The target is a YtkA-like domain-containing protein from Bacillales, possibly just one domain of it. The site combines several strands with neighbouring loops and a little of a helix.

Target sequence: MLTLQLLQGQQNKQLFHFWGGTPEKTEQLFTKQVKVIGTSKGNGKTVTAFESSISVPNEEIVKPPHHYAESVGYLILPSKGIWKLDVYIEDKLFGSIIVDVQEK

Starting nanobody: QVQLVESGGGLVQAGGSLRLSCAASESLSNIVQIGWFRQAPGPEREFVATIFVSNGRTYYRNSVKGRFTISRDNAKNTVYLQMNNMKPEDTAVYYCAALVRLRGSDINELFYWGQGTQVTVSS

In silico complex, binder last:
């Protein structure tokens, strides 16, 4: 679950961590694309809120035995209110979260 | 847009050594990490090793740790993979790959790939 405070239109630096169940499966995520599709509950509008690659994380942030893969980018939602964020890895749904975007 | 050119592939006997090079077409300043992947027959490219440009930190897949060393020469915009004590299972096409931060205020990151170089380890 993301606990970030999100402001409409603001470039929010977001760092996603992915765990594939084993180190080998986690490494298989390297180079794959993450796309986050936001859907506004208020008007049904959809946007691509985040798009970036998965890579080896900075070791200073992530320590063994947790072998995470990482994707870094800006998460941007254009209006306030409740949004559903669908997280895709290479066009396959990985998970979804609900966020409340605050007025800027 | 970065271009990556690999060299140094070839045929080597088991137990031997080979050094791969990857020259980047521009300064490494926009590159977050640059490293090597390999593909044997099969659907997936396998991570091998990477080096972070900012601080030189390295990360290796377990099966090559202690045998392979990744290094860089910033003046030549070049990354090297020294492969020692090579085994038949190291046989693959080796690809240089760079994670590049998109220009401007965008911090999104994309991989750029070289064309690959064949490495064959005979027993």
């Amino acid at each position: 679950m993301l606990t970030l405070q999100l402001l409409q239109g603001q470039q929010n630096k977001q760092l996603f961590h992915f765990w594939g169940g084993t180190p080998e499966k986690t490494e298989q995520l390297f180079t794959k694309q993450v796309k986050v599709i936001g859907t506004s509950k208020g008007n049904g509008k959809t946007v691509t809120a985040f798009e970036s690659s998965i890579s080896v994380p900075n070791e200073e942030i992530v320590k063994p035995p947790h072998h995470y893969a990482e994707s870094v980018g800006y998460l941007i939602l254009p209006s306030k209110g409740i949004w559903k964020l669908d997280v895709y890895i290479e066009d396959k749904l990985f998970g979804s979260i609900i966020v409340d975007v605050q007025e800027k | 847009q970065v271009q990556l050119v690999e060299s140094g592939g070839g045929l080597v006997q088991a137990g031997g050594s080979l050094r791969l090079s990857c020259a980047a077409s521009e300064s490494l300043s926009n590159i977050v990490q640059i490293g090597w992947f390999r593909q044997a027959p099969g659907p997936e490219r396998e991570f091998v090793a990477t080096i972070f440009v900012s601080n030189g930190r390295t990360y290796y897949r377990n099966s090559v740790k202690g045998r392979f060393t990744i290094s860089r020469d910033n003046a030549k915009n070049t990354v090297y993979l020294q492969m020692n004590n090579m085994k038949p299972e190291d046989t693959a096409v080796y690809y240089c790959a760079a994670l590049v931060r998109l220009r401007g205020s965008d911090i999104n990151e994309l991989f750029y790939w070289g064309q690959g170089t064949q490495v064959t380890v005979s027993s």

Numbering runs sequentially along each chain, without an antibody scheme. At the start, the binder's CDR1 and CDR2 loops gather around target Val56, CDR3 follows the target strand from Glu51 to Ser55, and framework aromatics cover target Phe30 and Thr31.

All structures and binding changes here are computed, not measured. Each mutant carries substitutions in the binder and is compared with the parent sequence, the best design so far.

## Positions 50 and 57

Problem: Characterise the binding outcome of Thr50 to Asn with Arg57 to Lys.

Solution: Greatly impaired binding is predicted. In the parent sequence, which is kept, Thr50 rests against target Val56 and Arg57 hydrogen-bonds to the backbone of target Pro57. The mutant cannot be placed reliably, so its contacts are unknown.

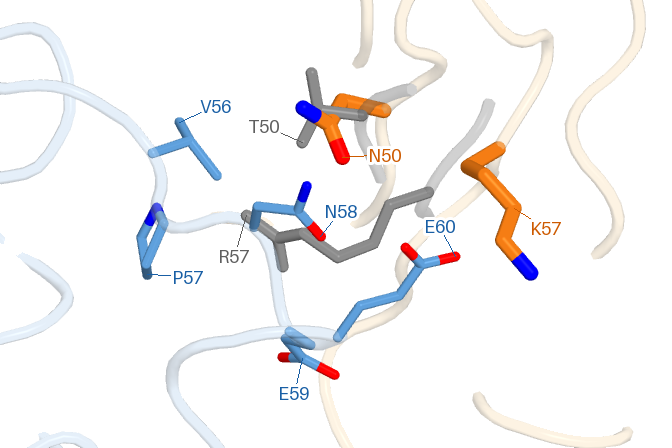
Thr50 to Asn and Arg57 to Lys near target Val56 and Pro57, with old side chains gray, new ones orange and target residues blue. These views use one predicted model apiece and draw its polar contacts as dashes; the discussion ignores those that don't recur across predictions.

## Positions 99 and 109

Problem: Hypothetically, would Leu99 to Tyr with Glu109 to His make binding worse or better?

Solution: Far worse, by prediction. Leu99 only grazes target Ser53 and Ser55, while the backbone of Glu109 bonds to target Ser52 and Ser53. No dependable complex emerges to explain the loss, and both substitutions are dropped.

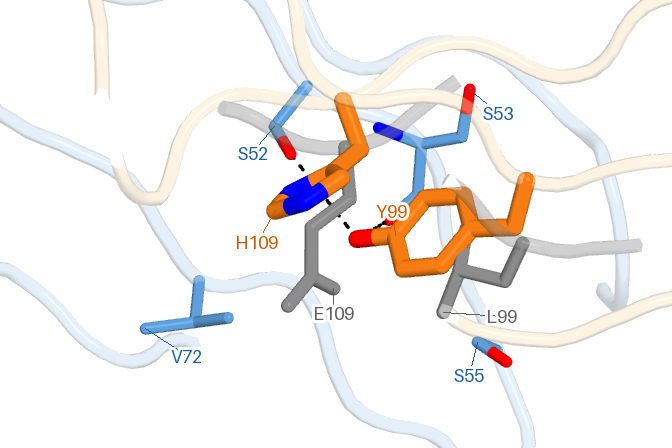
Leu99 to Tyr and Glu109 to His near target Ser52, Ser53 and Ser55.

## Positions 107 and 109

Problem: I'm worried Ile107 to Tyr with Glu109 to Gly might wreck binding. Should I be?

Solution: No, predicted binding improves, and this becomes the parent sequence. Tyr107 covers target Lys13, Val72, Gly73 and Tyr74 as isoleucine does, and Gly109 keeps the backbone bonds, which need no side chain. Binder Arg61 gains a salt bridge to target Glu27 and binder Ser105 meets target Tyr74, so the benefit may be indirect.

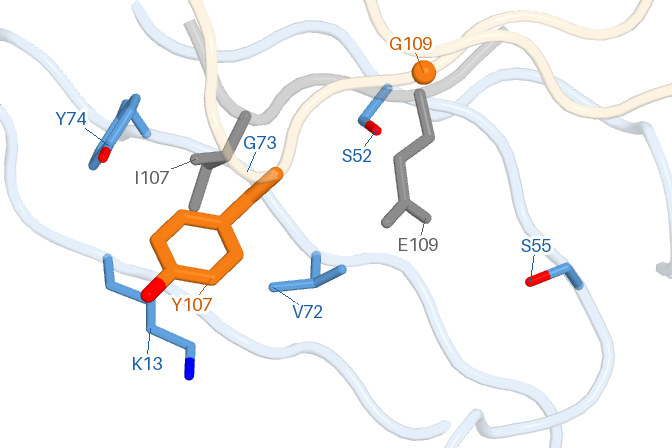
Ile107 to Tyr and Glu109 to Gly near target Lys13, Ser52 and Tyr74.

## Positions 57, 105 and 109

Problem: Do Arg57 to Ile, Ser105 to Trp and Gly109 to His strengthen binding?

Solution: No, modelled binding gets much weaker, so none is kept. Trp105 still touches target Tyr74, and His109 retains the backbone bonds. Nonpolar Ile57, however, cannot replace arginine's hydrogen bonds to the target backbone at Pro57 and Asn58, a plausible cost. The salt bridge to target Glu27 also disappears.

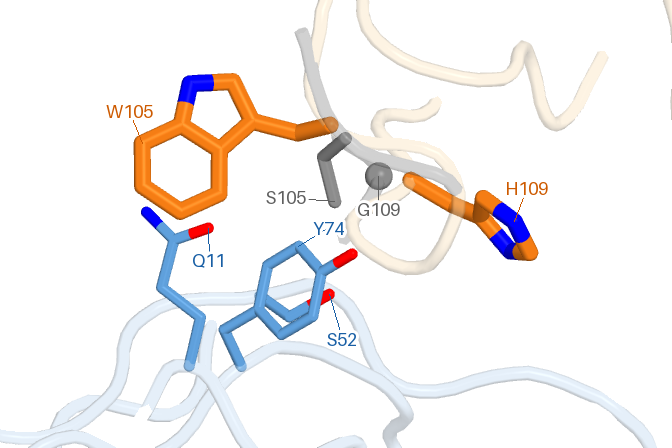
Ser105 to Trp and Gly109 to His near target Ser52 and Tyr74.

## Positions 106 and 110

Problem: Does the mutant with Asp106 to Pro and Leu110 to Gln still hold on as well?

Solution: Yes, and even better in the prediction, so both are carried forward. Pro106 replaces a hydrogen bond to target Tyr74 with packing, and its ring may stiffen CDR3. Gln110 gives up leucine's contact with target Gln33 and only brushes target Ser53. Elsewhere, binder Tyr59 settles against target Phe30.

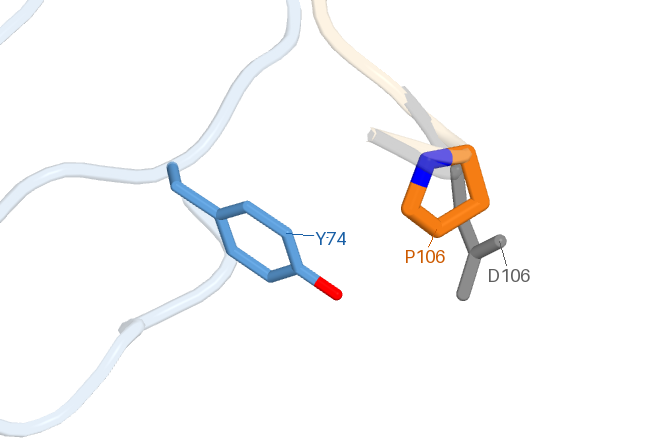
Asp106 to Pro beside target Tyr74.

## Positions 52 and 111

Problem: Do Phe52 to His and Phe111 to Tyr do anything to binding at all?

Solution: Not really, the pair is predicted to be neutral and is not adopted. His52 trades packing on target Pro57 for hydrogen bonds to the target backbone at Val56 and Pro57. Tyr111 touches target Thr31, Ser53 and Ser55, just as phenylalanine does.

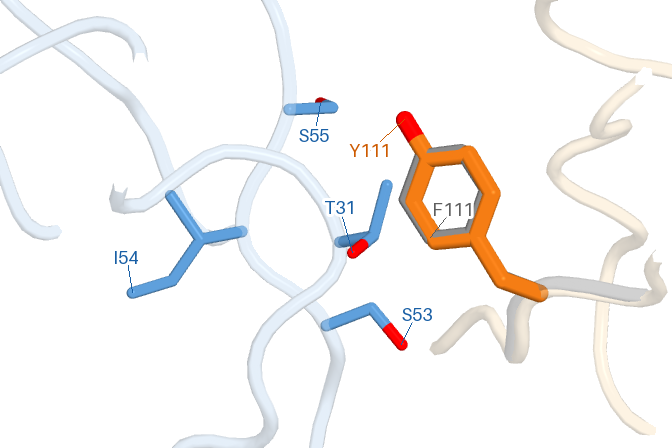
Phe111 to Tyr near target Thr31, Ser53 and Ser55.

## Positions 57 and 99

Problem: Characterise the binding outcome of Arg57 to Tyr with Leu99 to Ile.

Solution: Predicted binding is severely impaired, and the parent sequence stays. Tyr57 loses arginine's hydrogen bonds and packing along the target loop from Pro57 to Glu60. Ile99 gains contact with target Ser53 and Ser55, but binder Phe111 loses both, and binder Phe47 leaves target Val56. A new bond from binder Asn55 to target Asn58 apparently cannot compensate.

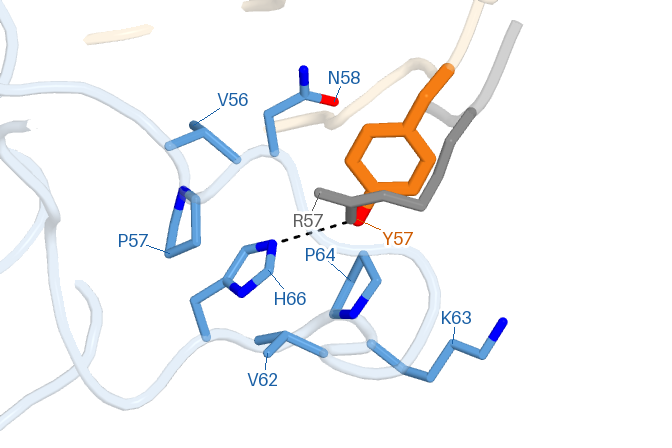
Arg57 to Tyr near target Val56, Pro57 and His66.

## Positions 105 and 109

Problem: Would Ser105 to Lys with Gly109 to Ile make this binder worse or better?

Solution: Much worse, as computed, so neither is retained. Ser105 lies against target Tyr74 and Gly109 pairs with the target strand, but the mutant has no trustworthy placement to show what disrupts the fit.

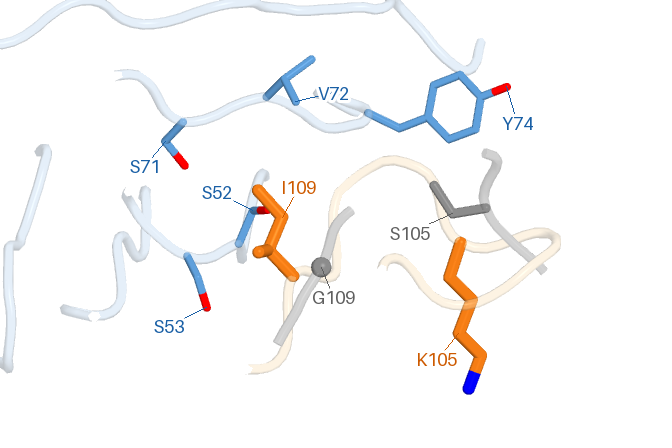
Ser105 to Lys and Gly109 to Ile, overlaid on the parent's pose near target Ser53 and Tyr74.

## Positions 99 and 105

Problem: Should I worry that Leu99 to Ile with Ser105 to Arg might wreck binding?

Solution: Yes, binding is predicted to worsen sharply, and the mutant is discarded. Ile99 remains a marginal contact, while Arg105 loses serine's hold on target Tyr74. Binder Gly109 loses its backbone pairing with target Ser53 and binder Phe111 leaves target Ser55, suggesting that CDR3 shifts.

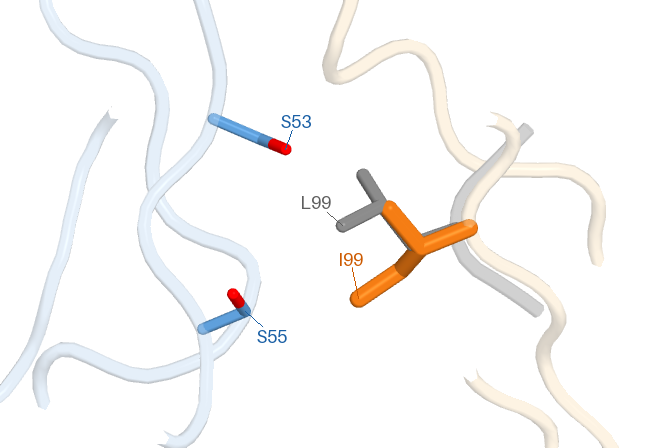
Leu99 to Ile near target Ser53 and Ser55.

## Positions 59 and 109

Problem: Does Tyr59 to Lys with Gly109 to Tyr strengthen binding?

Solution: No, modelled binding stays about the same, and the parent sequence stands. Lys59 exchanges contacts with target Glu27 and Phe30 for bonds to the target backbone at Pro57 and Glu59. Tyr109 keeps the backbone bonds and adds packing on target Val72. Losses elsewhere, at target Glu27, Ser55 and Tyr74, may offset these gains.

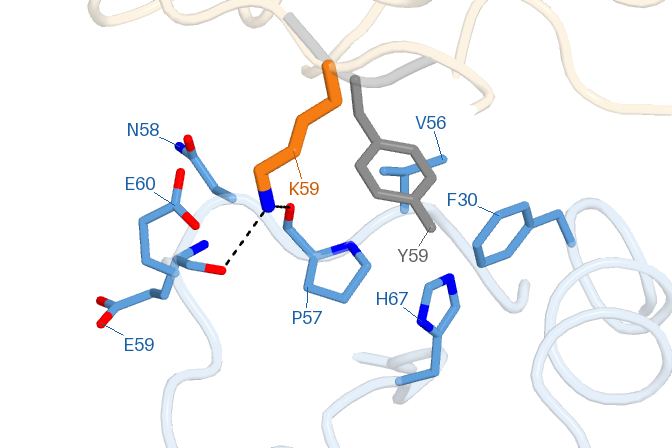
Tyr59 to Lys near target Phe30, Pro57 and Glu59.

## Positions 33 and 105

Problem: With Gln33 to His and Ser105 to Ala, does the binder hold on as well as before?

Solution: No, it is expected to hold less well and is set aside. Binder Gln33 hydrogen-bonds to target Ser55 and the backbone of target Val56, which histidine scarcely reaches. Ala105 still meets target Tyr74, so the missing amide seems the likelier cause, although packing on target Pro57 and Val72 also slips.

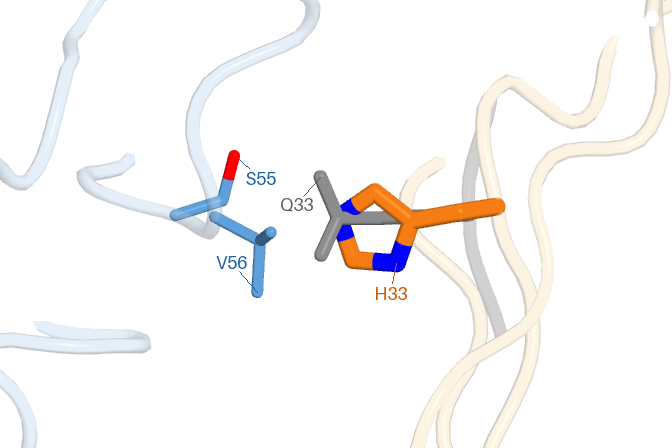
Gln33 to His near target Ser55 and Val56.

## Positions 52, 107 and 109

Problem: Do Phe52 to His, Tyr107 to Ile and Gly109 to Glu affect binding at all?

Solution: Yes, they strengthen predicted binding and give the new parent sequence. His52 adds a bond to the backbone of target Val56, and binder Ser54 and Asn55 gain bonds to target Asn58. Of the restored starting residues, Glu109 keeps the strand pairing, while Ile107 meets target Glu51 instead of the patch around target Tyr74.

The CDR2 bonds may outweigh lost contacts with target Ser55 and Tyr74 and the approach of binder Arg101 to the like-charged target Lys13. His52 also appears in an earlier neutral pair, so it cannot take sole credit.

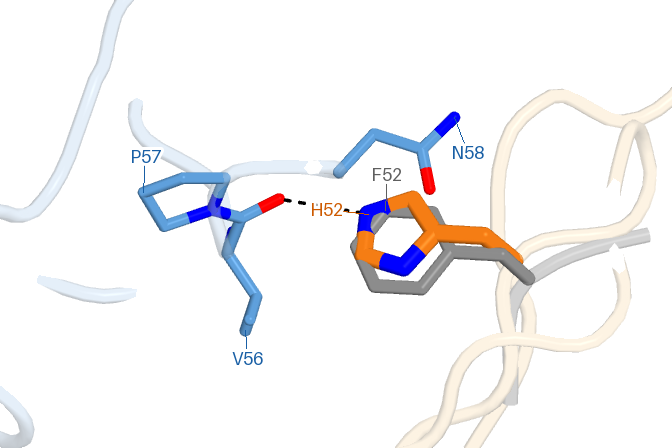
Phe52 to His near target Val56, Pro57 and Asn58.

## Positions 101, 109 and 111

Problem: Characterise the binding outcome of Arg101 to Glu, Glu109 to Arg and Phe111 to Tyr.

Solution: Essentially unchanged in the model, so none is adopted. Glu101 turns repulsion from target Lys13 into a salt bridge, but Arg109, resting on target Val72, brings another positive charge near that lysine, perhaps cancelling the gain. Tyr111 loses contact with target Ser55, as does binder Ser54 its bond to target Asn58.

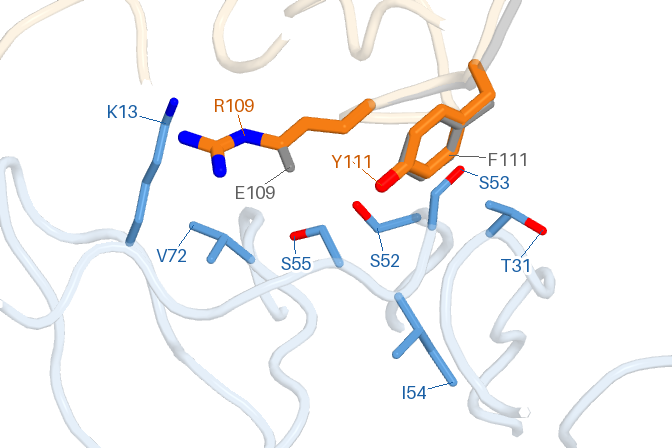
Glu109 to Arg and Phe111 to Tyr near target Lys13, Thr31 and Ser53.

## Positions 33, 52 and 59

Problem: Hypothetically, would Gln33 to Leu, His52 to Asn and Tyr59 to Phe make binding worse or better?

Solution: Far worse, by prediction, and all are dropped. All three parent residues touch target Val56, and leucine cannot supply glutamine's hydrogen bond there. That may contribute, but the mutant's placement is too uncertain to tell.

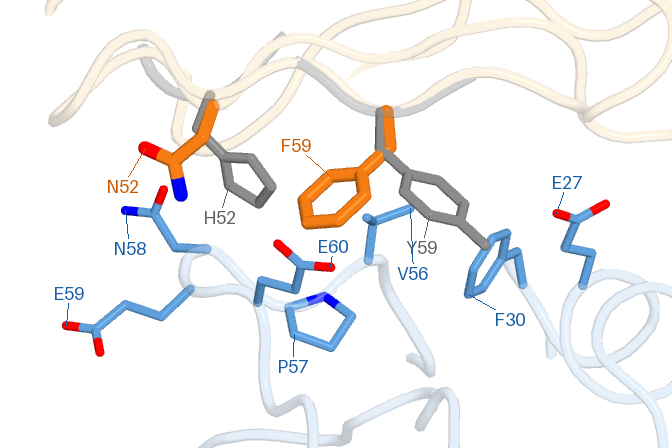
His52 to Asn and Tyr59 to Phe, overlaid on the parent's pose near target Phe30, Val56 and Asn58.

## Positions 33 and 109

Problem: I'm worried about Gln33 to Phe with Glu109 to Phe. Should I be?

Solution: Yes, computed binding falls steeply, so the parent sequence remains. Phenylalanine lacks the amide that bonds to target Val56, whereas the backbone bonds at binder position 109 survive an aromatic tyrosine. This points tentatively to position 33, with no reliable complex to confirm it.

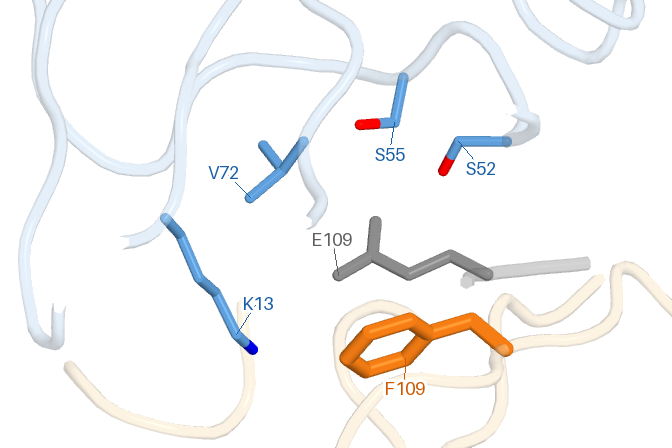
Glu109 to Phe, overlaid on the parent's pose near target Lys13, Ser52 and Val72.

## Positions 50 and 108

Problem: Does Thr50 to Tyr with Asn108 to Phe strengthen binding?

Solution: No, predicted binding gets weaker, and neither is kept. Tyr50 still touches target Val56. Phe108 spreads over target Lys13, Val72, Gly73 and Tyr74 but forfeits asparagine's side-chain bonds to the target backbone at Glu51 and Tyr74, possibly a poor trade. Binder Ser54 also loses its bond to target Asn58.

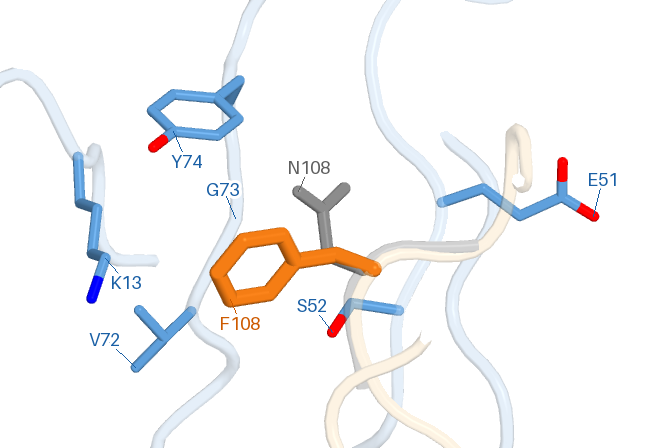
Asn108 to Phe near target Glu51, Val72 and Tyr74.

## Positions 101 and 106

Problem: Does the mutant with Arg101 to Asn and Pro106 to Arg still hold on as well?

Solution: Yes, about as well in the model, leaving the parent sequence in place. Asn101 removes the positive charge near target Lys13, and Arg106 forms a salt bridge with target Glu51, which proline only skims. These favorable-looking contacts do not explain the flat result.

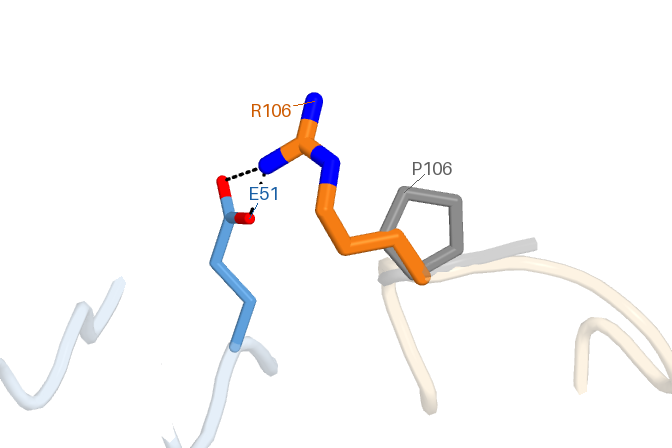
Pro106 to Arg beside target Glu51.

## Positions 107 and 108

Problem: Do Ile107 to Val and Asn108 to Asp do anything to binding?

Solution: Yes, they weaken predicted binding and are dropped. Val107 still touches target Glu51. Asp108 retains most contacts but loses the side-chain bond to the backbone of target Glu51. Aspartate lacks asparagine's hydrogen-bond donor and puts negative charge near that glutamate, either of which may hurt.

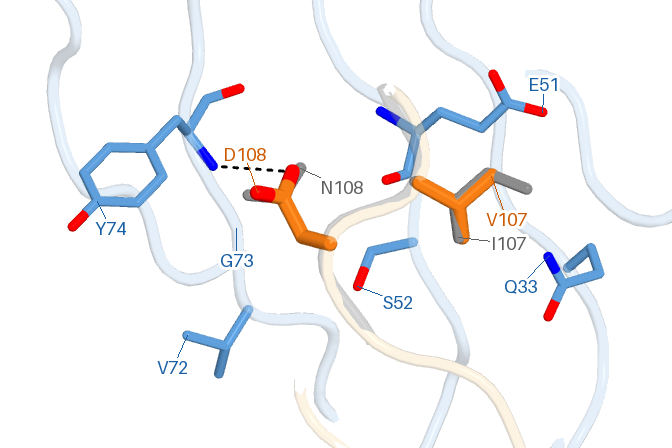
Ile107 to Val and Asn108 to Asp near target Glu51, Gly73 and Tyr74.

## What the predictions favor

The best design differs from the start by Phe52 to His, Asp106 to Pro and Leu110 to Gln. It is predicted to bind far better, with a confidently modelled interface.

Final sequence: QVQLVESGGGLVQAGGSLRLSCAASESLSNIVQIGWFRQAPGPEREFVATIHVSNGRTYYRNSVKGRFTISRDNAKNTVYLQMNNMKPEDTAVYYCAALVRLRGSPINEQFYWGQGTQVTVSS

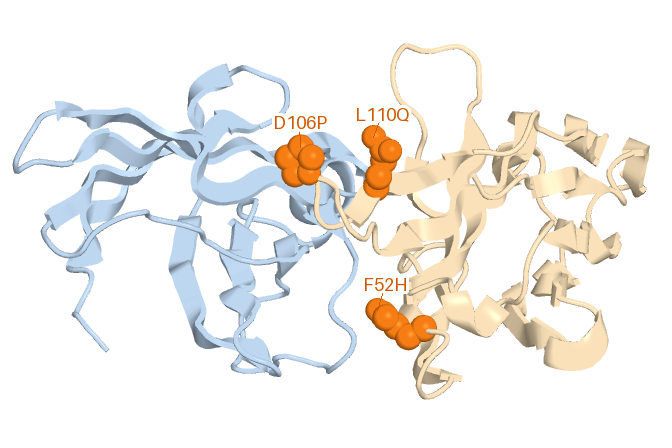
The whole final complex, with the target pale blue, the binder pale orange and side chains that differ from the start as orange spheres.

Around target Val56 to Glu59, the predictions favor hydrogen-bonding side chains: binder Gln33, His52, Ser54, Asn55 and Arg57, with a small Thr50 alongside. Binder aromatics Phe37, Phe47, Phe111 and Trp113 cover the patch at target Phe30 and Thr31. Along the target strand, they favor an amide at binder position 108 and backbone pairing at 109, in a loop carrying Pro106 and Gln110. Glu, Gly, Tyr and Arg all appear tolerable at 109, while His, Ile and Phe occur there only in losing combinations.

The predictions argue against replacing binder Gln33, Thr50, Arg57, Leu99, Ser105 or Asn108, since every such mutant fares worse, though always with other substitutions present. Mutants adding salt bridges to target Lys13 or Glu51 show no net computed gain, so preserving hydrogen bonds to the target's backbone looks the better priority.